# Side-chain swaps in a nanobody against a coral Orf172 domain protein

Target, the Bacteriophage T5 Orf172 DNA-binding domain-containing protein of Paramuricea clavata: MQASPFQLCAAGSAFGPGCVYVMSYTHYRTNYYKIGCTSRDPNLRLKEIQRSEGNPAIMLVGFVNANEMNGAETAAQQAVIANGLVKDPARGGATDWFIGSLTPQQVLDVVRRAVYNYNRR

Starting nanobody: QVQLQESGGGLVQAGGSLRLSCAASGTISSNYQSGWYRQAPGKQREWVAGIDTGGFALYADFVKGRFTISRDNAKNTVFLQMNSLKPEDTAVYYCNRVYSVGGKIYNPWGKGTQVTVSS

Predicted structure:
Amino acid sequence: MQASPFQLCAAGSAFGPGCVYVMSYTHYRTNYYKIGCTSRDPNLRLKEIQRSEGNPAIMLVGFVNANEMNGAETAAQQAVIANGLVKDPARGGATDWFIGSLTPQQVLDVVRRAVYNYNRR
Amino acid sequence: QVQLQESGGGLVQAGGSLRLSCAASGTISSNYQSGWYRQAPGKQREWVAGIDTGGFALYADFVKGRFTISRDNAKNTVFLQMNSLKPEDTAVYYCNRVYSVGGKIYNPWGKGTQVTVSS
């Protein structure tokens, strides 16, 4: 079996790439999105978030590799706000949870485009 | 369209208490998220507390257990109980909500209520 593409990032990651991920769940017909970054396998990050939120229904929609993950995360969050997502006021402040009417795939497409553009800077 | 109105602000001495209310007109659905924010002169607006549809509350770190957000769905009102007030809490306090109707997301904000804490 091939090593996970995130194994190198986890092993020495002070300078390594990461990814920007989109996670989602639906509650009362409203879609919630977490847009964040990690230098580890986003599936491991998903399990941590499911536990910390107490919500096993949170799903990984997708991710996109980033050469510099913190700046790419910021660009992705700005892009989803520009596309009509709003910060969840129940989690506002330092949270990266958003609410919106876009489908999970539409949110992922916005994020991928923003990170692609950020990577080319 | 839901319109929001904050009330309960005013002048209070440090260590005192105030209870802010955010009343909504229009829809009476309880399926919304709500938050309190504040903005002091010359500063950016910052999140204070939030409450979800199920009544779970979260707070900014600076609250340190001094404030309590709650909701009364029958009155269509969200409250912020503010205890042990400090001069640093002086700001205009705003409430908002986020809810969905017919697949469209609405994010109304109130006009704000002034809280002034004298030292």

The target site includes a loop from Val86 to Gly93, strand residues His27, Thr30, Tyr32 and Ile99, nearby loop residues Tyr28, Gly100 and Ser101, and Glu53 in a helix. Numbering runs sequentially along each chain, without an antibody scheme.

All structures and outcomes here come from computational predictions assessed at the interface, and none is measured. Each trial is compared with the parent sequence, the best design so far. Swaps are always in the nanobody and are kept only where stated.

## Trial 1: G35D, L58V, V98F

What follows from adding an acid in CDR1, a smaller side chain in CDR2 and an aromatic ring in CDR3? The starting nanobody has no reliable placement on the target, so its contacts are unknown.

Prediction: The trio underperforms in silico. The variant's placement is also uncertain, leaving no contacts to explain why.

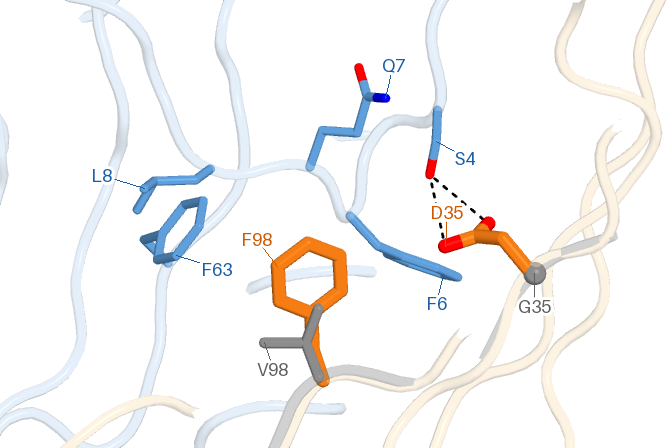
V98F and G35D near target Phe6, Gln7 and Phe63, with old side chains gray, new ones orange and target residues blue. Here and below, any dashes link polar atoms that lie close in one sampled model; the discussion ignores those that don't recur across predictions.

## Trial 2: D52M

How does flexible, nonpolar methionine compare with the acidic Asp52 of CDR2, which has no established partner?

Prediction: Computed binding is weaker. Neither version settles on the target, so the cause is unclear.

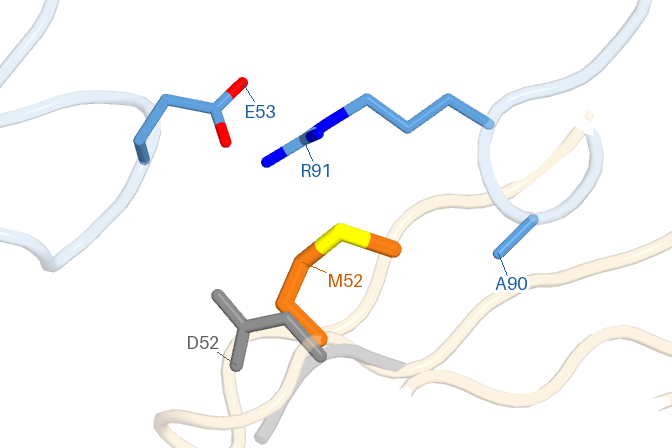
D52M near target Glu53, Ala90 and Arg91.

## Trial 3: I51T, L58A, I105L

What comes of trimming two nonpolar CDR2 residues and reshaping one in CDR3? None has a known contact.

Prediction: The calculation disfavors the set, again without a dependable complex to interpret.

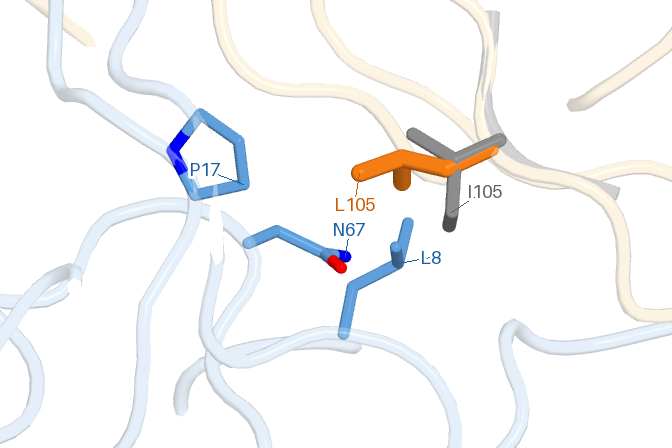
I105L near target Leu8, Pro17 and Asn67.

## Trial 4: Y32V, Q33S, G54L, I105Y

What happens when two CDR1 residues shrink while CDR2 and CDR3 gain bulk? The old residues have no defined partners.

Prediction: Predicted affinity rises sharply, and this becomes the parent sequence.

The nanobody now has a credible placement. Ser33 hydrogen-bonds to target Asp88 and rests against Pro89 and Ala90. Leu54 meets target His27, Tyr105 lies across target Thr30, Ile99, Gly100 and Ser101, and Val32 grazes target Thr30, Tyr32 and Ile99. A small residue plausibly lets the target loop approach while the larger ones cover surface on either side, though the four swaps share the credit.

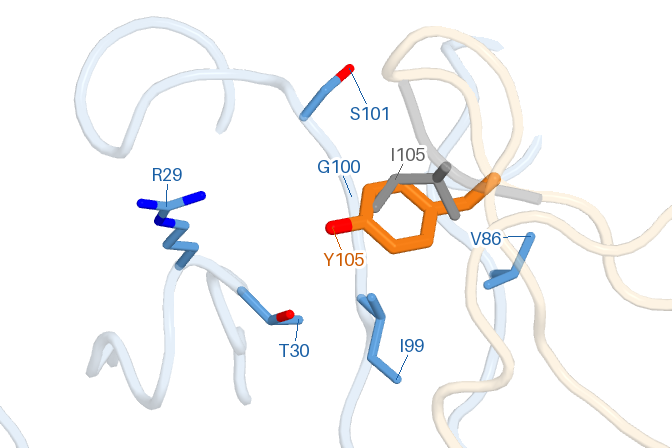
I105Y near target Thr30, Ile99, Gly100 and Ser101.

## Trial 5: G35Y, Y105Q, N107F

What is the effect of adding two rings and removing another? Gly35 brushes target Pro89, Tyr105 covers the target's Ile99 patch, and Asn107 touches target Val86.

Prediction: The swaps are predicted to be very harmful. The placement becomes unreliable, perhaps because Tyr35 crowds the target loop or glutamine cannot replace a flat ring.

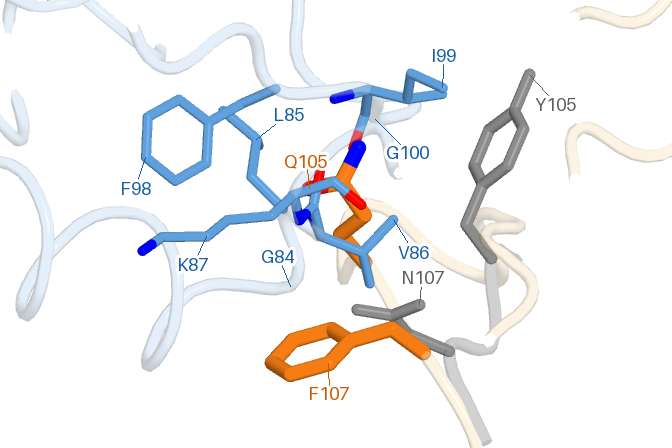
Y105Q and N107F near target Val86, Lys87 and Ile99.

## Trial 6: D52F, N96Y, G103S, Y105F

How does the interface respond to two more aromatics, a serine and the removal of a hydroxyl? Asp52 skims target Ala90, Asn96 sits against Pro89, Gly103 grazes Ser101, and Tyr105 covers Ile99.

Prediction: Modelled binding is much weaker, with no settled arrangement. The rings at 52 and 96 may be too bulky, so this does not establish that Tyr105 needs its hydroxyl.

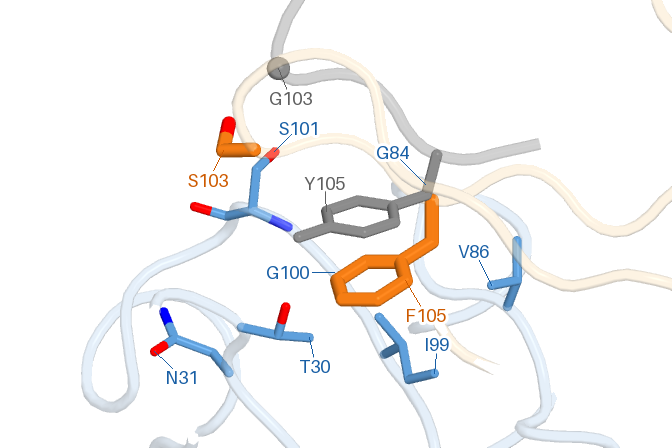
Y105F and G103S near target Thr30, Ile99 and Ser101.

## Trial 7: G50K, I51L, D52L, Y106R

What does a more positive nanobody do here? Gly50, Ile51 and Asp52 lightly touch target Ala90, Gly50 also reaches Pro89, and Tyr106 has no consistent partner.

Prediction: This variant is strongly disfavored by the calculation and loses its defined position. Lysine may not fit where glycine lay beside the target loop, but no swap is isolated.

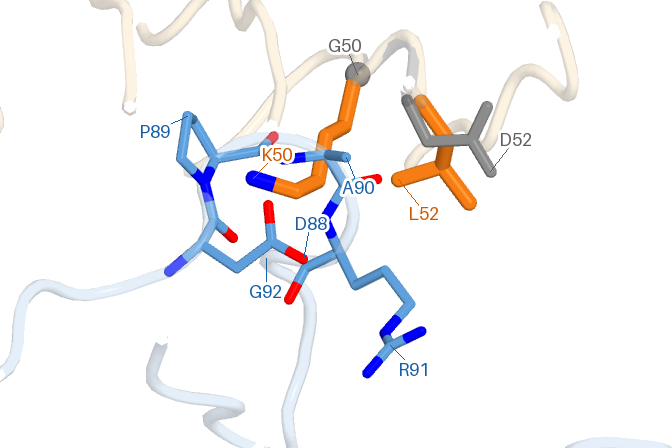
D52L and G50K near target Pro89, Ala90 and Arg91.

## Trial 8: L54S

How does small, polar serine compare with Leu54, which leans on target His27?

Prediction: Predicted affinity falls steeply.

The nanobody still has a placement, with Ser54 against target Tyr28 instead. This lone swap suggests that leucine's larger nonpolar surface matters beside the target's rings.

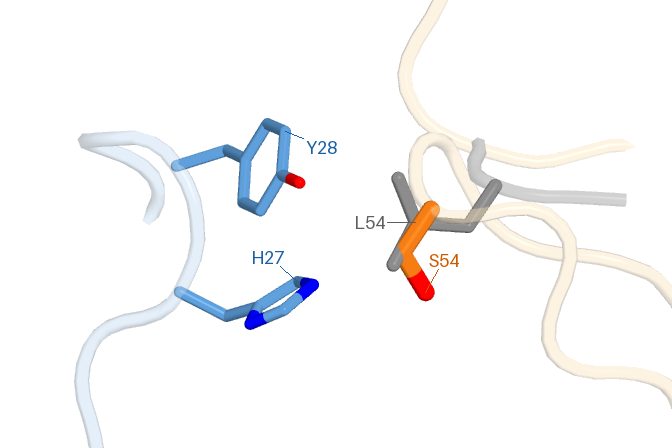
L54S near target His27 and Tyr28.

## Trial 9: G35L, N96W, G103L, Y105S

What if three residues grow and one shrinks? Gly35 and Asn96 border target Pro89, Gly103 skims Ser101, and Tyr105 spans the Ile99 patch.

Prediction: The combination underperforms badly in silico, leaving the complex undefined. Crowding around target Pro89 and loss of the tyrosine's surface are both plausible causes.

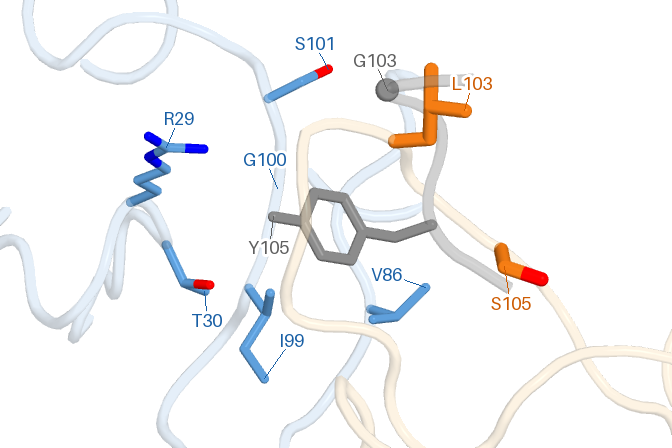
Y105S and G103L near target Thr30, Ile99 and Ser101.

## Trial 10: S33Q, V98L, Y105T

What results from restoring glutamine at 33 alongside two CDR3 swaps? Ser33 hydrogen-bonds to target Asp88, Val98 nestles against Val86 and Pro89, and Tyr105 covers Ile99.

Prediction: Computed binding is far weaker, and no trustworthy placement remains. Glutamine can hydrogen-bond but may be too long here; either CDR3 swap could also contribute.

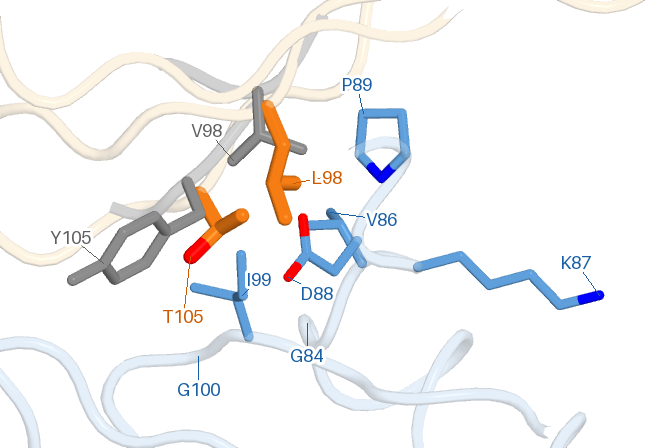
Y105T and V98L near target Val86, Pro89 and Ile99.

## Trial 11: S33L

What does leucine do in place of Ser33, which bonds to target Asp88 beside Pro89 and Ala90?

Prediction: This one swap is predicted to be severely harmful.

The model can no longer place the nanobody reliably. Leucine is bulkier and its side chain cannot hydrogen-bond, which suggests that this spot needs small size, a hydroxyl, or both.

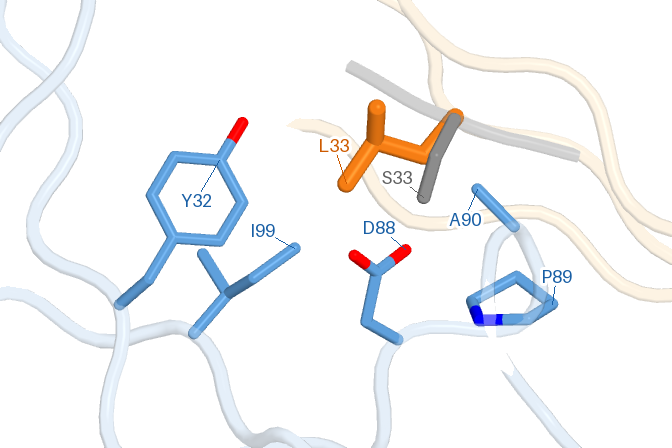
S33L near target Asp88, Pro89 and Ala90.

## Trial 12: L58Y, Y105V, Y106F

What happens when the aromatics are redistributed? Leu58 rests on target Arg91, Tyr105 covers the Ile99 patch, and Tyr106 has no lasting contact.

Prediction: The calculation heavily disfavors the set, and the placement is uncertain. Valine probably covers less of the patch than tyrosine, though the other swaps may matter too.

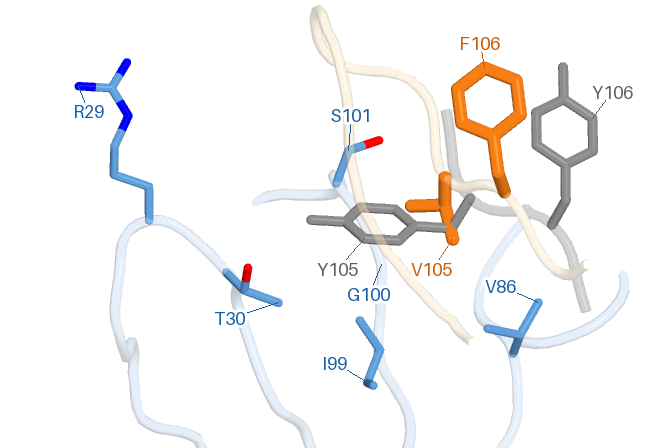
Y105V and Y106F near target Thr30, Val86 and Ile99.

## Trial 13: L54D, V98I, K104R, Y105T

How do two conservative swaps fare with two more drastic ones? Leu54 meets target His27, Val98 touches Val86 and Pro89, Lys104 has no regular partner, and Tyr105 covers Ile99.

Prediction: Predicted affinity falls a long way, with no clear complex. Shorter, polar residues at 54 and 105 likely give up two useful contact surfaces.

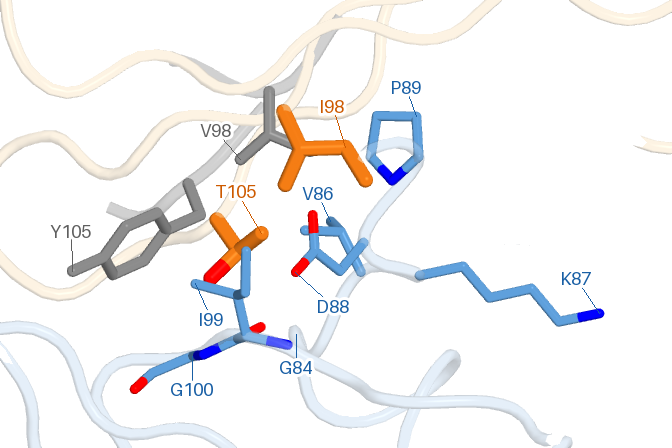
Y105T and V98I near target Val86, Pro89 and Ile99.

## Trial 14: D52E, L54V, N96T, V98N

What do four modest changes in size add up to? Asp52 grazes target Ala90, Leu54 meets His27, Asn96 and Val98 adjoin Pro89, and Val98 also touches Val86.

Prediction: Together they underperform by a wide margin in silico. The placement is lost, possibly because Asn98 brings a polar group to a nonpolar surface or Val54 lacks reach.

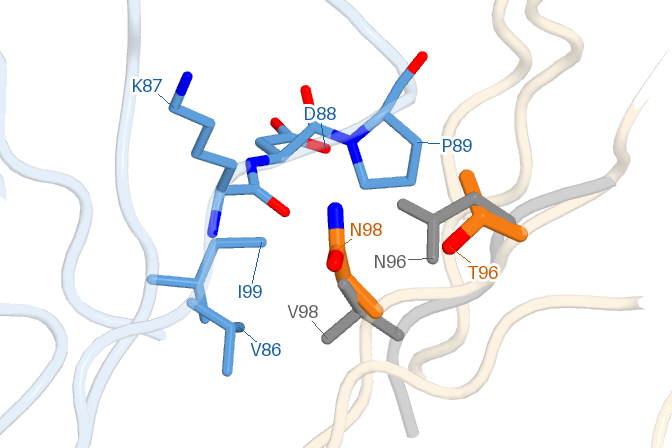
V98N and N96T near target Val86, Asp88 and Pro89.

## Trial 15: S34R, G50I, V98R

What is the effect of longer side chains around the target loop? Ser34 and Gly50 brush target Pro89 and Ala90, while Val98 sits against Val86 and Pro89.

Prediction: Modelled binding is much weaker and the arrangement unresolved. Although target Asp88 offers a negative charge, the added bulk may obstruct the loop.

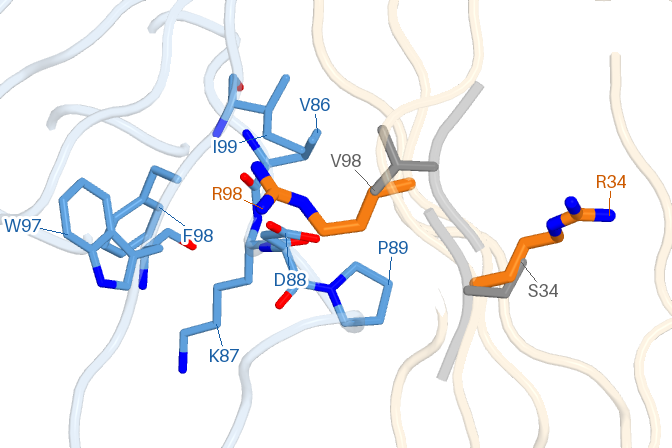
V98R and S34R near target Val86, Asp88 and Pro89.

## Trial 16: V32S, S33W, S34M, I51L

What comes of rebuilding three adjacent CDR1 residues and one in CDR2? Val32 skims target Thr30, Tyr32 and Ile99, Ser33 bonds to Asp88, and Ser34 and Ile51 lightly touch Ala90.

Prediction: The swaps are predicted to be highly harmful, with no dependable placement. Tryptophan may be too large at 33, consistent with S33L, although it is not tested alone.

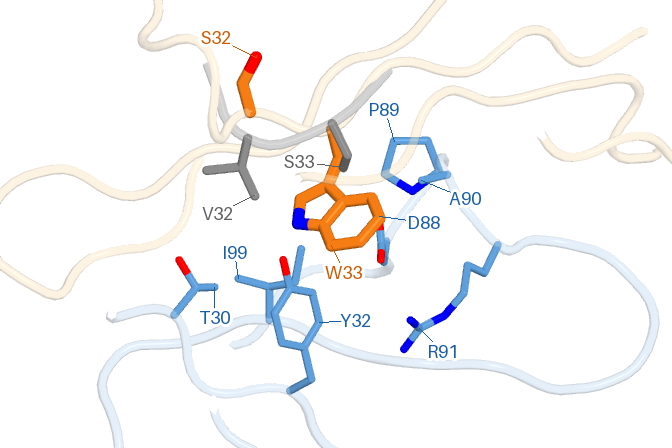
S33W and V32S near target Tyr32, Asp88 and Pro89.

## Trial 17: L58K

How does a positive charge fare in place of Leu58, which lies against target Arg91?

Prediction: Predicted binding is stronger, and this becomes the parent sequence.

Lys58 forms a salt bridge with target Glu53. It is also near the like charge of target Arg91, but the attraction apparently outweighs that repulsion.

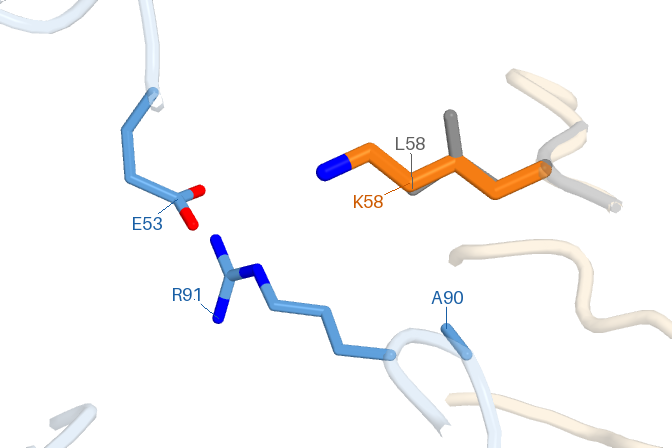
L58K near target Glu53, Ala90 and Arg91.

## Trial 18: N31I, G103N, N107D

What follows from an isoleucine in CDR1 and two polar swaps in CDR3? Asn31 has no consistent partner, Gly103 grazes target Ser101, and Asn107 touches Val86.

Prediction: The trio outperforms the parent sequence in silico and replaces it.

Asn103 makes a backbone hydrogen bond with target Ser101, Asp107 stays against Val86, and Tyr105 now reaches Val86 too. Ile31 finds no regular partner. CDR3 may be seated more snugly, but individual contributions cannot be separated.

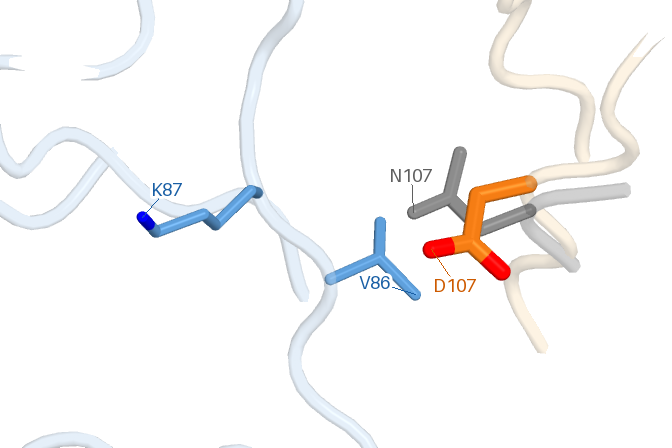
N107D near target Val86 and Lys87.

## Trial 19: G50L, V98W, N103T, Y105A

What happens when bulk moves from 105 to 50 and 98, with threonine at 103? Gly50 skims target Pro89 and Ala90, Val98 touches Val86 and Pro89, Asn103 bonds to Ser101, and Tyr105 stretches across Thr30, Val86 and Ile99 to Ser101.

Prediction: Predicted affinity falls drastically, and the placement becomes unreliable. The swaps may both crowd the target loop and uncover the neighboring patch.

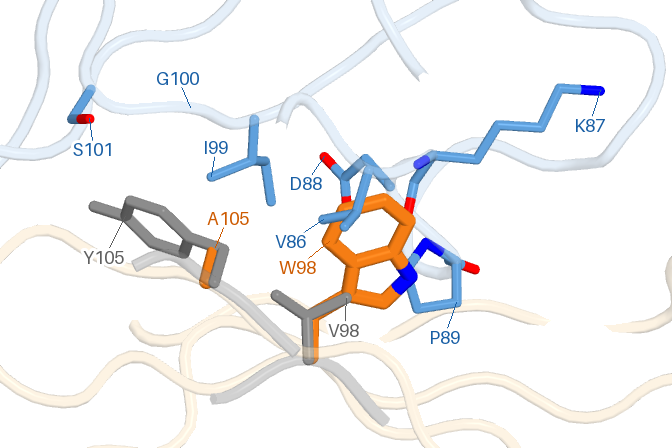
Y105A and V98W near target Val86, Pro89 and Ile99.

## The overall best design

The best design comes from trial 18 and carries N31I, Y32V, Q33S, G54L, L58K, G103N, I105Y and N107D. It far outperforms the start in silico and has a confidently predicted interface.

Final nanobody: QVQLQESGGGLVQAGGSLRLSCAASGTISSIVSSGWYRQAPGKQREWVAGIDTLGFAKYADFVKGRFTISRDNAKNTVFLQMNSLKPEDTAVYYCNRVYSVGNKYYDPWGKGTQVTVSS

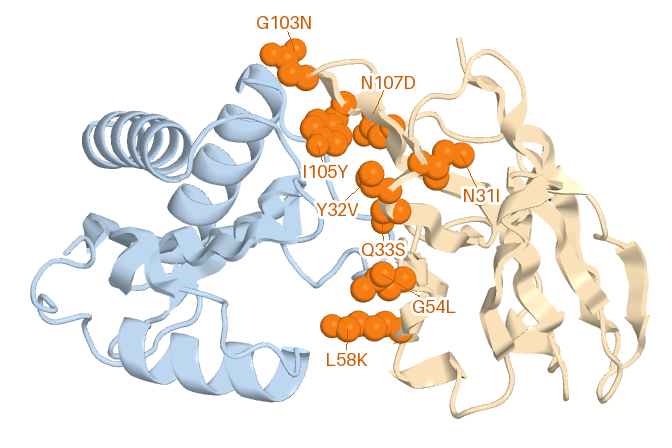
The final complex, with the target pale blue, the nanobody pale orange and side chains that differ from the start as orange spheres.

## What this target wants from a binder

The predictions favor a close fit around target Pro89, which touches nanobody Ser33, Tyr37, Asn96 and Val98. Framework Trp47 hydrogen-bonds to that proline's backbone and lies along target Arg91 to Gly93, though neither it nor Tyr37 is varied.

Single swaps give the clearest preferences: small, hydrogen-bonding serine at 33 for target Asp88, nonpolar leucine at 54 for target His27 and Tyr28, and a long, positive lysine at 58 for target Glu53.

Grouped swaps give more tentative support to a broad tyrosine at 105 over the target's Ile99 patch, compact valine at 98 and aspartate at 107 beside target Val86, and asparagine at 103 beside target Ser101.

The predictions argue against enlarging Ser33 or shrinking Leu54. Replacing Tyr105, or adding bulk at 34, 35, 50, 96 or 98 around the target loop, also accompanies large predicted losses in the bound arrangement, although always alongside other swaps.